Q: The target is the cyclin N-terminal domain of Candida albicans G1/S-specific cyclin CLN3: EMLHHLLSVEAKTLPNLSLIEQQPEIKLGMRPLLLDFLMEVITILSLSRSTFPLTVNLIDRYCSTRIVKKQHYQLLGLTSLWISCKNLDSKFKVPTLNDLRKICVDSYYKELFVEMEKHILKSLEWVV

The starting design is an 89-residue minibinder: SPGEPLREVTLTLEVVKSRQSPEEQVKIREKNFKARMARLNPDARVLRVERDGDRVTVIYEIPESIYERARASGLEPNPSFNKVLLAAD

The two are predicted to dock like this:
Amino acid sequence: EMLHHLLSVEAKTLPNLSLIEQQPEIKLGMRPLLLDFLMEVITILSLSRSTFPLTVNLIDRYCSTRIVKKQHYQLLGLTSLWISCKNLDSKFKVPTLNDLRKICVDSYYKELFVEMEKHILKSLEWVV
Amino acid sequence: SPGEPLREVTLTLEVVKSRQSPEEQVKIREKNFKARMARLNPDARVLRVERDGDRVTVIYEIPESIYERARASGLEPNPSFNKVLLAAD
């Protein structure tokens, strides 16, 4: 009974991972690599442990409804982490855009993080 | 595999401002990098880690065939996310 309830709640909020396999450029094998990277970032920044599962949830939800280019998968991951931090961590722990740029070794301009954040949040507003 | 040519590859990382000291950050990044490499390329190994200010350079080696597959796949390397790791598919 309790287990069935917990699975039901998870099913309502958990994206269908089979939809990730429909991505033209993102292979399912890339996901563990991204998640390991994000856990490293969480550790480096001393963020709360609850930041990781929300970040993963945002990434998977976005991928279930939007096509992501291979070179932007890390951007999606870091931006999802940024959103999660702003919702779950103390204000002083939240990385700045400059911190995010350092973490990805300048792979993305600050504007691109802001644009990705808008895209992620917009995609979630229709699924809440 | 024995006898296969090895290729030296460089990864550049940056230390950020955080509660973790620069030394702790390097330790964490090196540990996690080694774990990712072991998962994808069990014959890979880290040769050395060098630090110059906020910049950390990891020099490692992998079988050339692994590097060539990654490059041929067209995966864009991210210096902090290393394209060799992305070629595991």

Where does it sit?

A: The binder's first helix and the preceding loop lie along target L33, D36, E40, T43 and I44, while a later loop reaches target K70, Q74 and S107. All structures and effects on binding here are computational predictions, not measurements. Each design edits the template, meaning the best binder so far.

Q: Binder loop residue V84 has no steady target contact. Do the predictions make V84I worth pursuing?

A: Not for binding, which is predicted to be unchanged, so the template stays. Isoleucine reaches target L33 and F37, but binder L40 loses target L33, perhaps offsetting that.

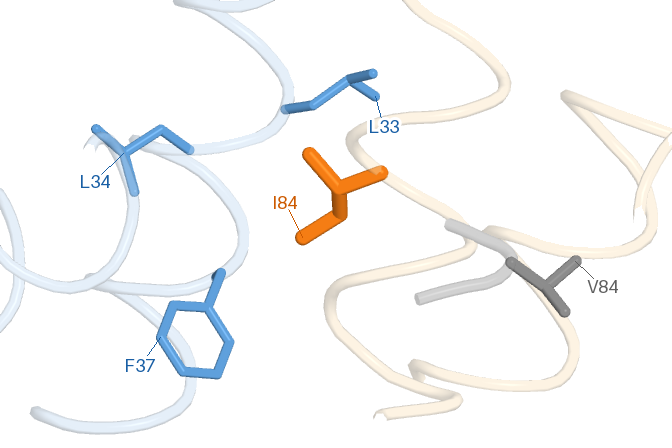
V84I near target L33, L34 and F37, with the old side chain gray, the new one orange and target residues blue. Throughout, dashed lines are the polar contacts of just the one model drawn; only those that persist from model to model count as bonds in the text.

Q: V15L+V84I adds an edit at a loop residue that grazes target K102. Is it predicted to strengthen or weaken binding?

A: Neither; predicted binding stays about the same. Binder L15 still only grazes that lysine, and I84 finds no steady partner.

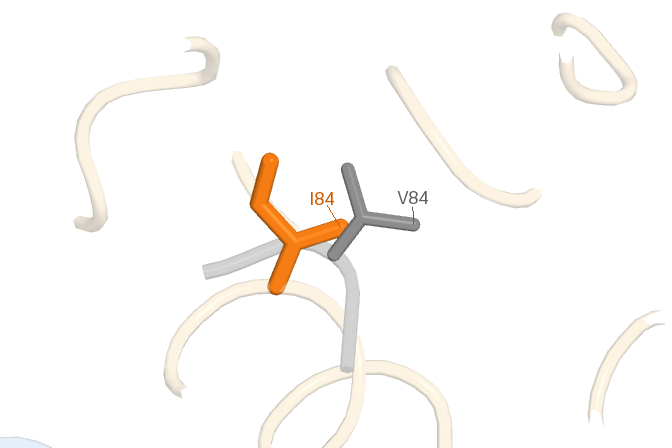
V84I in the V15L+V84I design.

Q: Binder E14, in the first strand, brushes target K102, and binder L40, in the first helix, rests on target L33. Is E14D+L40E modelled to bind more tightly than the template?

A: No, far less tightly, with no reliable placement. A charge beside hydrophobic target L33 may be costly, but neither edit is isolated.

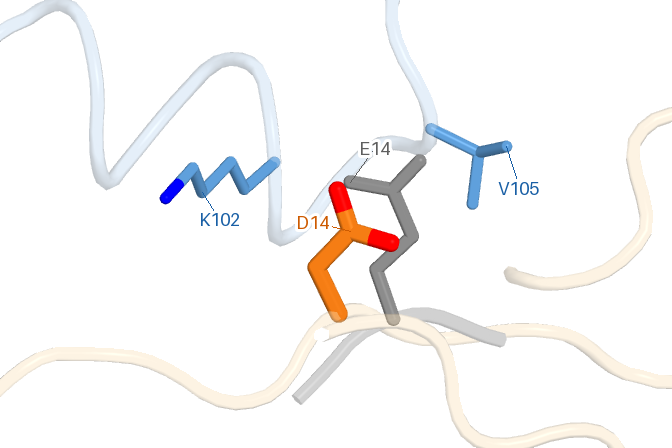
E14D with target K102 and V105.

Q: Binder loop residue R19 sits near the like charge of target K93. Does R19N improve predicted binding?

A: No, it is predicted to bind worse. Removing a repulsion sounds helpful, but the pose becomes uncertain and the contacts don't explain the loss.

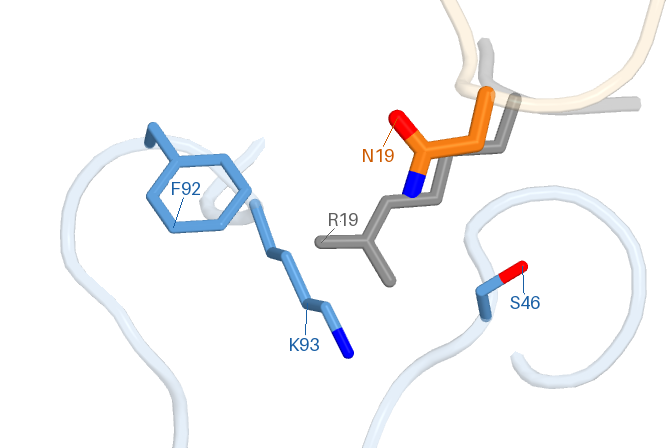
R19N with target S46, F92 and K93.

Q: In the same loop, V16 leans on target K102. Does V16M reduce predicted affinity?

A: Yes, it reduces it, and the binder has no dependable pose. The longer methionine may fit poorly where compact valine sits.

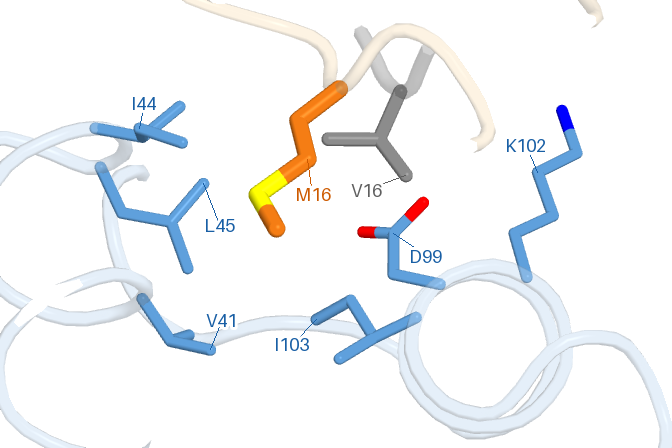
V16M with target I44, L45, D99, K102 and I103.

Q: Binder R19 neighbours target K93, and first-helix R36 forms a salt bridge with target E40. Is R19K+R36K worth pursuing?

A: No, it is predicted to bind worse. The pose shifts, binder K19 keeps the repulsion, and K36 only skims target L33 and F37. The lost bridge is a plausible cause, though either edit could contribute.

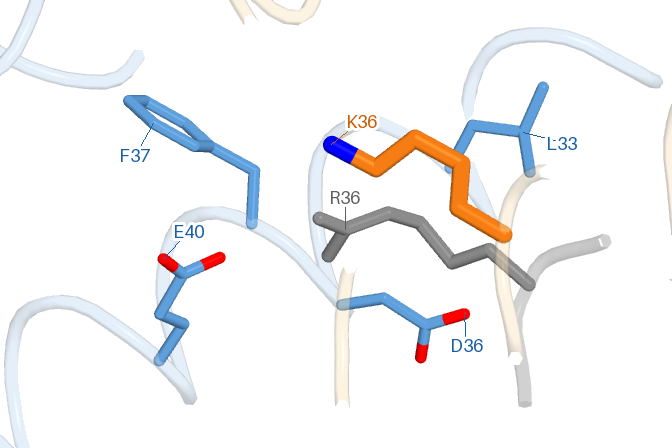
R36K with target L33, D36, F37 and E40.

Q: Binder loop residue L85 hardly reaches target L33. Is L85I predicted to strengthen or weaken binding?

A: Neither; the prediction stays about level. Isoleucine meets target M30 and K70, but binder S80 loses its hydrogen bond to target Q74, possibly an even trade.

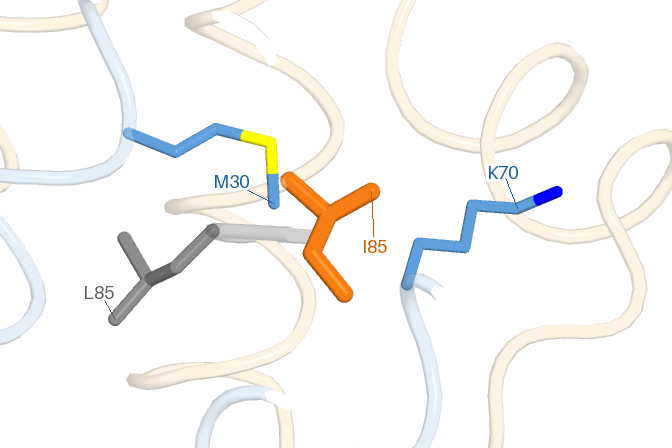
L85I with target M30 and K70.

Q: Binder loop residue Q20 hydrogen-bonds to the target T43 backbone and touches target I44; first-helix I28 rests on target T43. Is Q20S+I28Q expected to bind more tightly than the template?

A: No, far less tightly, with no trustworthy pose. Serine may be too short for that bond, or glutamine too polar for that packing.

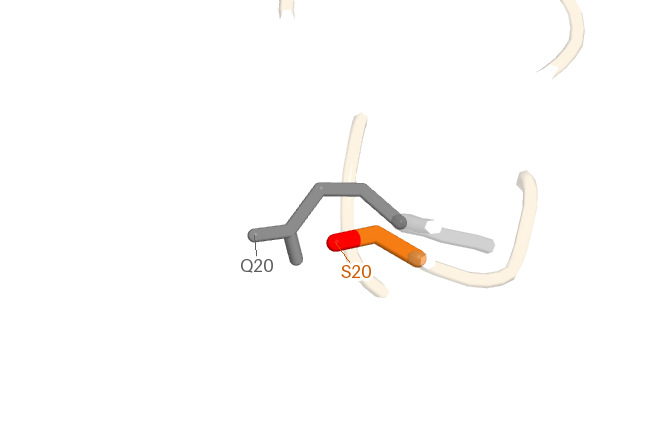
Q20S, with the old binder overlaid on the new pose.

Q: First-helix R29 bridges to target E40 and touches target I44, while the binder's terminal D89 has no steady partner. Does R29N+D89F improve predicted binding?

A: No, predicted binding is far worse, and the placement is unreliable. Losing arginine's reach and charge could matter, but D89F may share the blame.

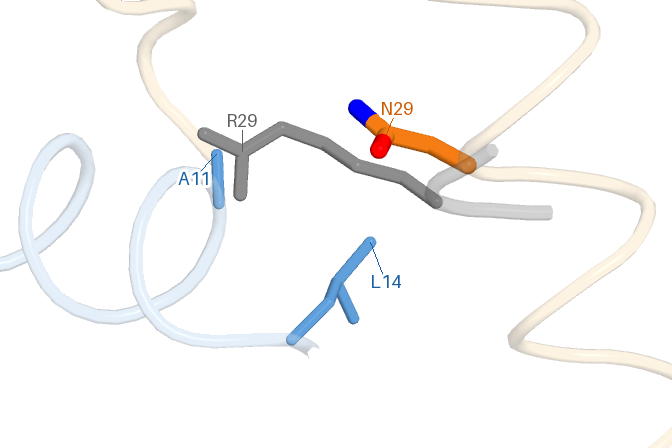
R29N with target A11 and L14.

Q: Binder R19 lies near target K93, and first-helix Q25 against target I44. Does R19K+Q25L reduce computed affinity?

A: Yes, greatly, leaving no convincing pose to explain why. Both designs containing R19K fare worse, but neither isolates it.

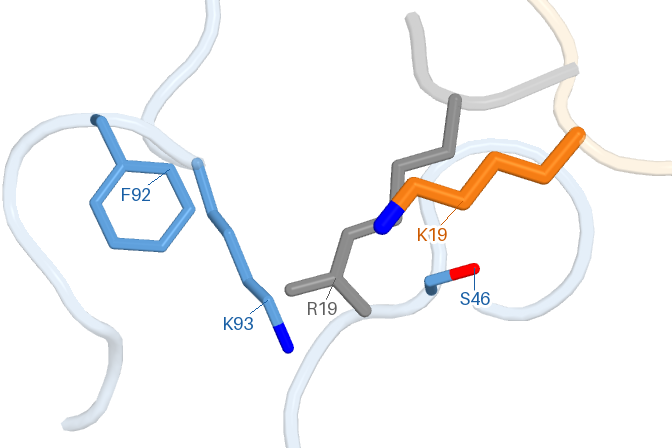
R19K with target S46, F92 and K93.

Q: Is R29L alone worth pursuing, replacing the arginine that contacts target E40 and I44?

A: No, it is predicted to bind far worse, without a settled pose. This template may depend on the salt bridge, or branched leucine may fit badly.

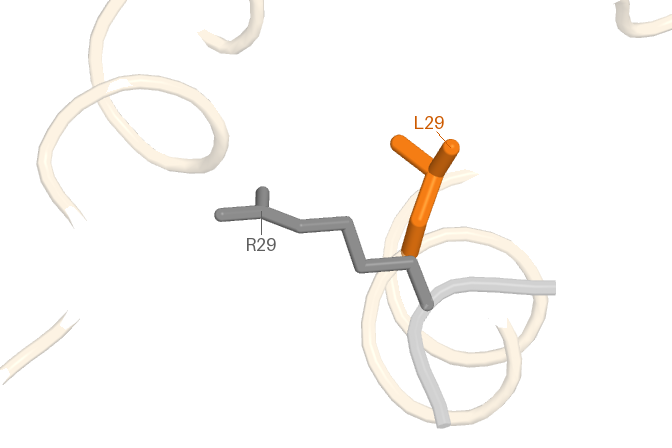
R29L, with the old binder overlaid on the new pose.

Q: Binder loop residue S80 hydrogen-bonds to target Q74, and V84 lacks a steady contact. Is S80F+V84I predicted to strengthen or weaken binding?

A: Predicted to strengthen it slightly, and this becomes the template. Binder F80 lies against target F37 and E40, and I84 against target L33. Since V84I alone is neutral, the new aromatic packing probably supplies the gain, perhaps with isoleucine's help.

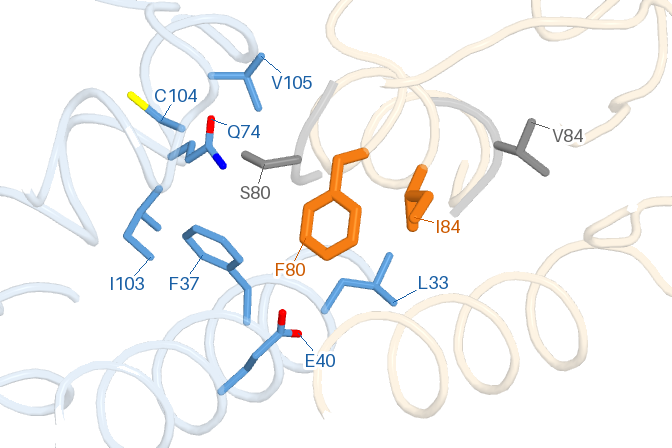
S80F+V84I with target L33, F37, E40 and Q74.

Q: K83, in that loop, has no steady target contact. Is K83L modelled to bind more tightly than the template?

A: Yes, far more tightly, and the edit is carried forward. Leucine presses on target F37, and its backbone hydrogen-bonds to target Q74. A nonpolar side chain likely lets the loop settle on a surface where burying lysine's charge would be costly.

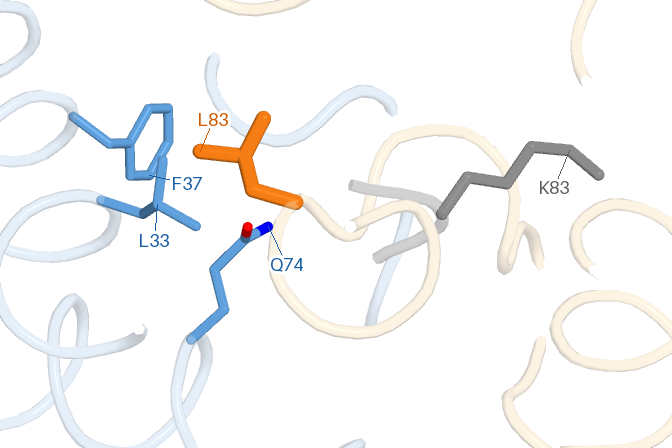
K83L with target L33, F37 and Q74.

Q: Binder loop residue E76 now touches target Y109. Does E76R improve predicted binding?

A: No, it stays about the same, so the edit isn't kept. Arginine hydrogen-bonds to target Y109 and the target D106 backbone, but binder R29 loses some contacts, which may cancel the benefit.

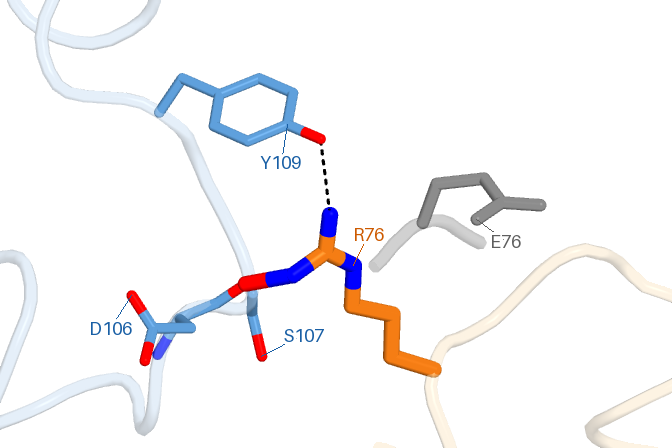
E76R with target D106, S107 and Y109.

Q: Here binder R29 bridges to target E40, touches target I44 and I103, and hydrogen-bonds to the target backbone at K102 and I103. Does R29M reduce predicted affinity?

A: No, it raises it slightly, giving a new template. Methionine keeps only target I44, so its contacts don't explain the gain. Its flexible, unbranched chain may fit where asparagine and leucine don't, or the remodelled loop may make the bridge dispensable; those other edits belong to the starting template.

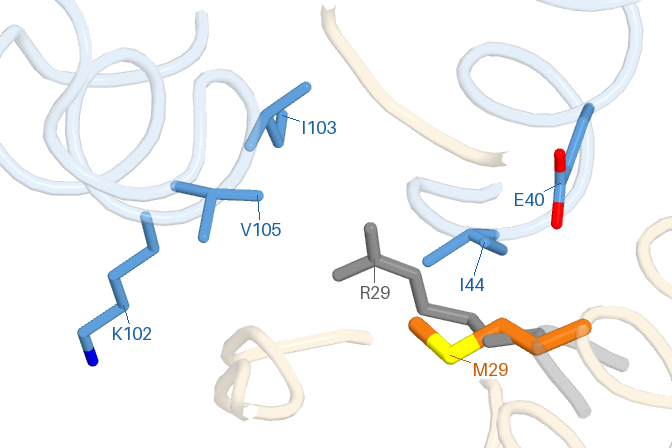
R29M with target E40, I44, K102 and I103.

Q: Binder I84 now contacts target M30, L33, K70, Y73 and Q74, with a backbone hydrogen bond to the last. Is I84L worth pursuing?

A: Not for binding; the prediction is about unchanged, and isoleucine stays. Leucine keeps only target L33 as the pose shifts. A new salt bridge from binder R39 to target D36 may help compensate.

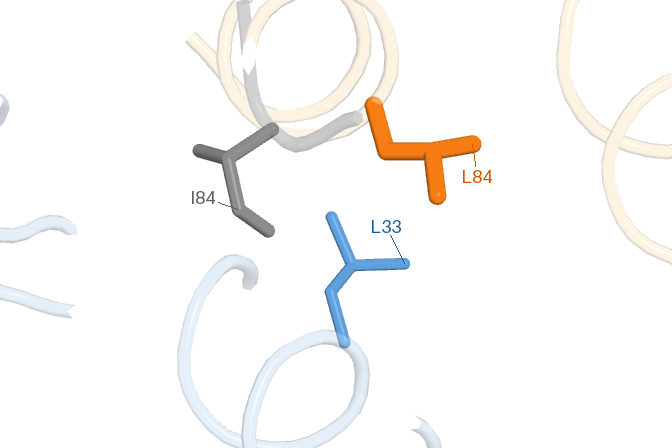
I84L with target L33.

Q: In this template, binder E76 has no steady partner. Is E76R predicted to strengthen or weaken binding here?

A: Neither; predicted binding is similar, and the template holds. Arginine touches target V105 and bonds to its backbone, while binder M29 loses target I44, suggesting another exchange of contacts.

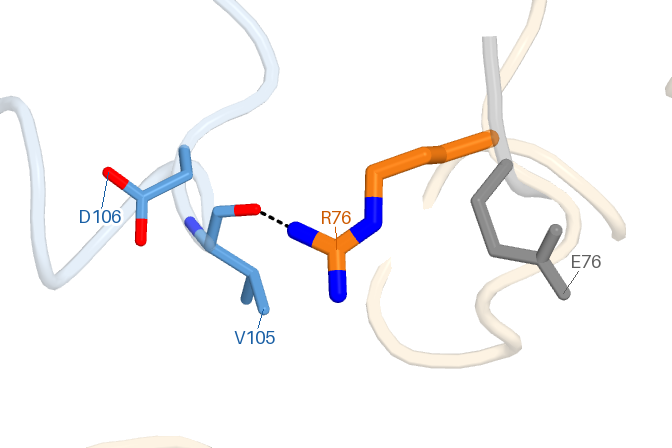
E76R with target V105 and D106.

Q: First-helix Q25 still rests on target I44. Is Q25V expected to bind more tightly than the template?

A: No, probably less tightly, so glutamine stays. Valine keeps that contact, but binder Q20 and M29 both lose target I44. A short, beta-branched residue may disturb the helix's fit.

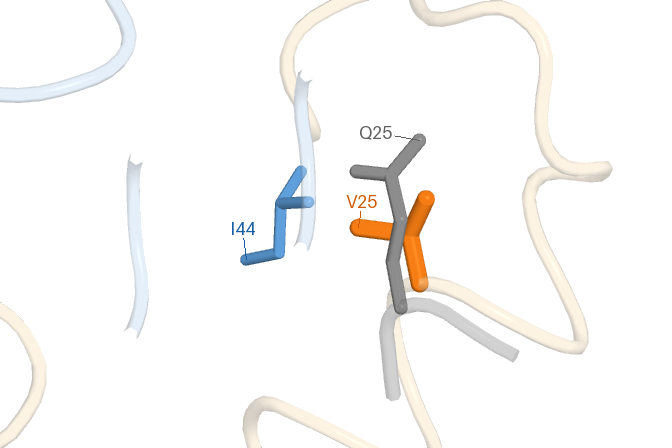
Q25V with target I44.

Q: Which design comes out best overall?

A: The one carrying R29M+S80F+K83L+V84I, predicted to bind far better than the start, with a confidently modelled interface: SPGEPLREVTLTLEVVKSRQSPEEQVKIMEKNFKARMARLNPDARVLRVERDGDRVTVIYEIPESIYERARASGLEPNPFFNLILLAAD

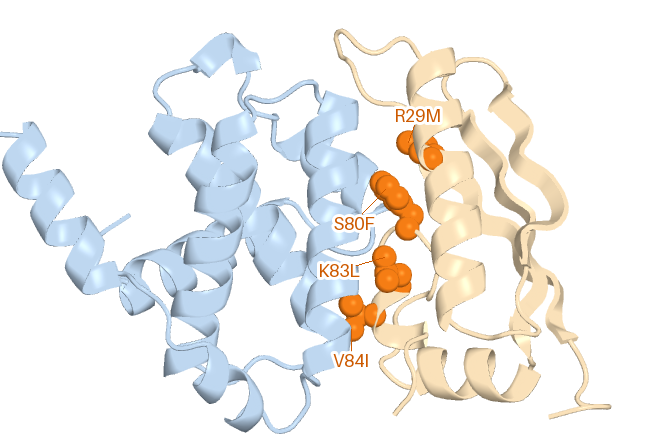
The final complex, with the target pale blue, the binder pale orange and side chains that differ from the start as orange spheres.

Q: What does this target want from a binder?

A: The predictions favor a hydrophobic loop over target L33, F37 and Q74: aromatic residues at binder positions 80 and 81, leucine at 83, and isoleucine or leucine at 84. In the best design, that loop's backbone also hydrogen-bonds to target Q74.

Alongside it, they favor keeping compact V16 in the binder, Q20 bonded to the target T43 backbone, and Q25 and I28 against target I44. Binder N32 and R36 supply polar partners for target E40, with R36 also bridging to target D36. Methionine has a slight edge at binder position 29 with the hydrophobic loop in place.

They disfavor V16M, R19N and R29L on the starting template, and probably Q25V on the final one. Shortening binder Q20 or R36, or putting a charge at L40, also looks risky, though that evidence comes only from paired edits.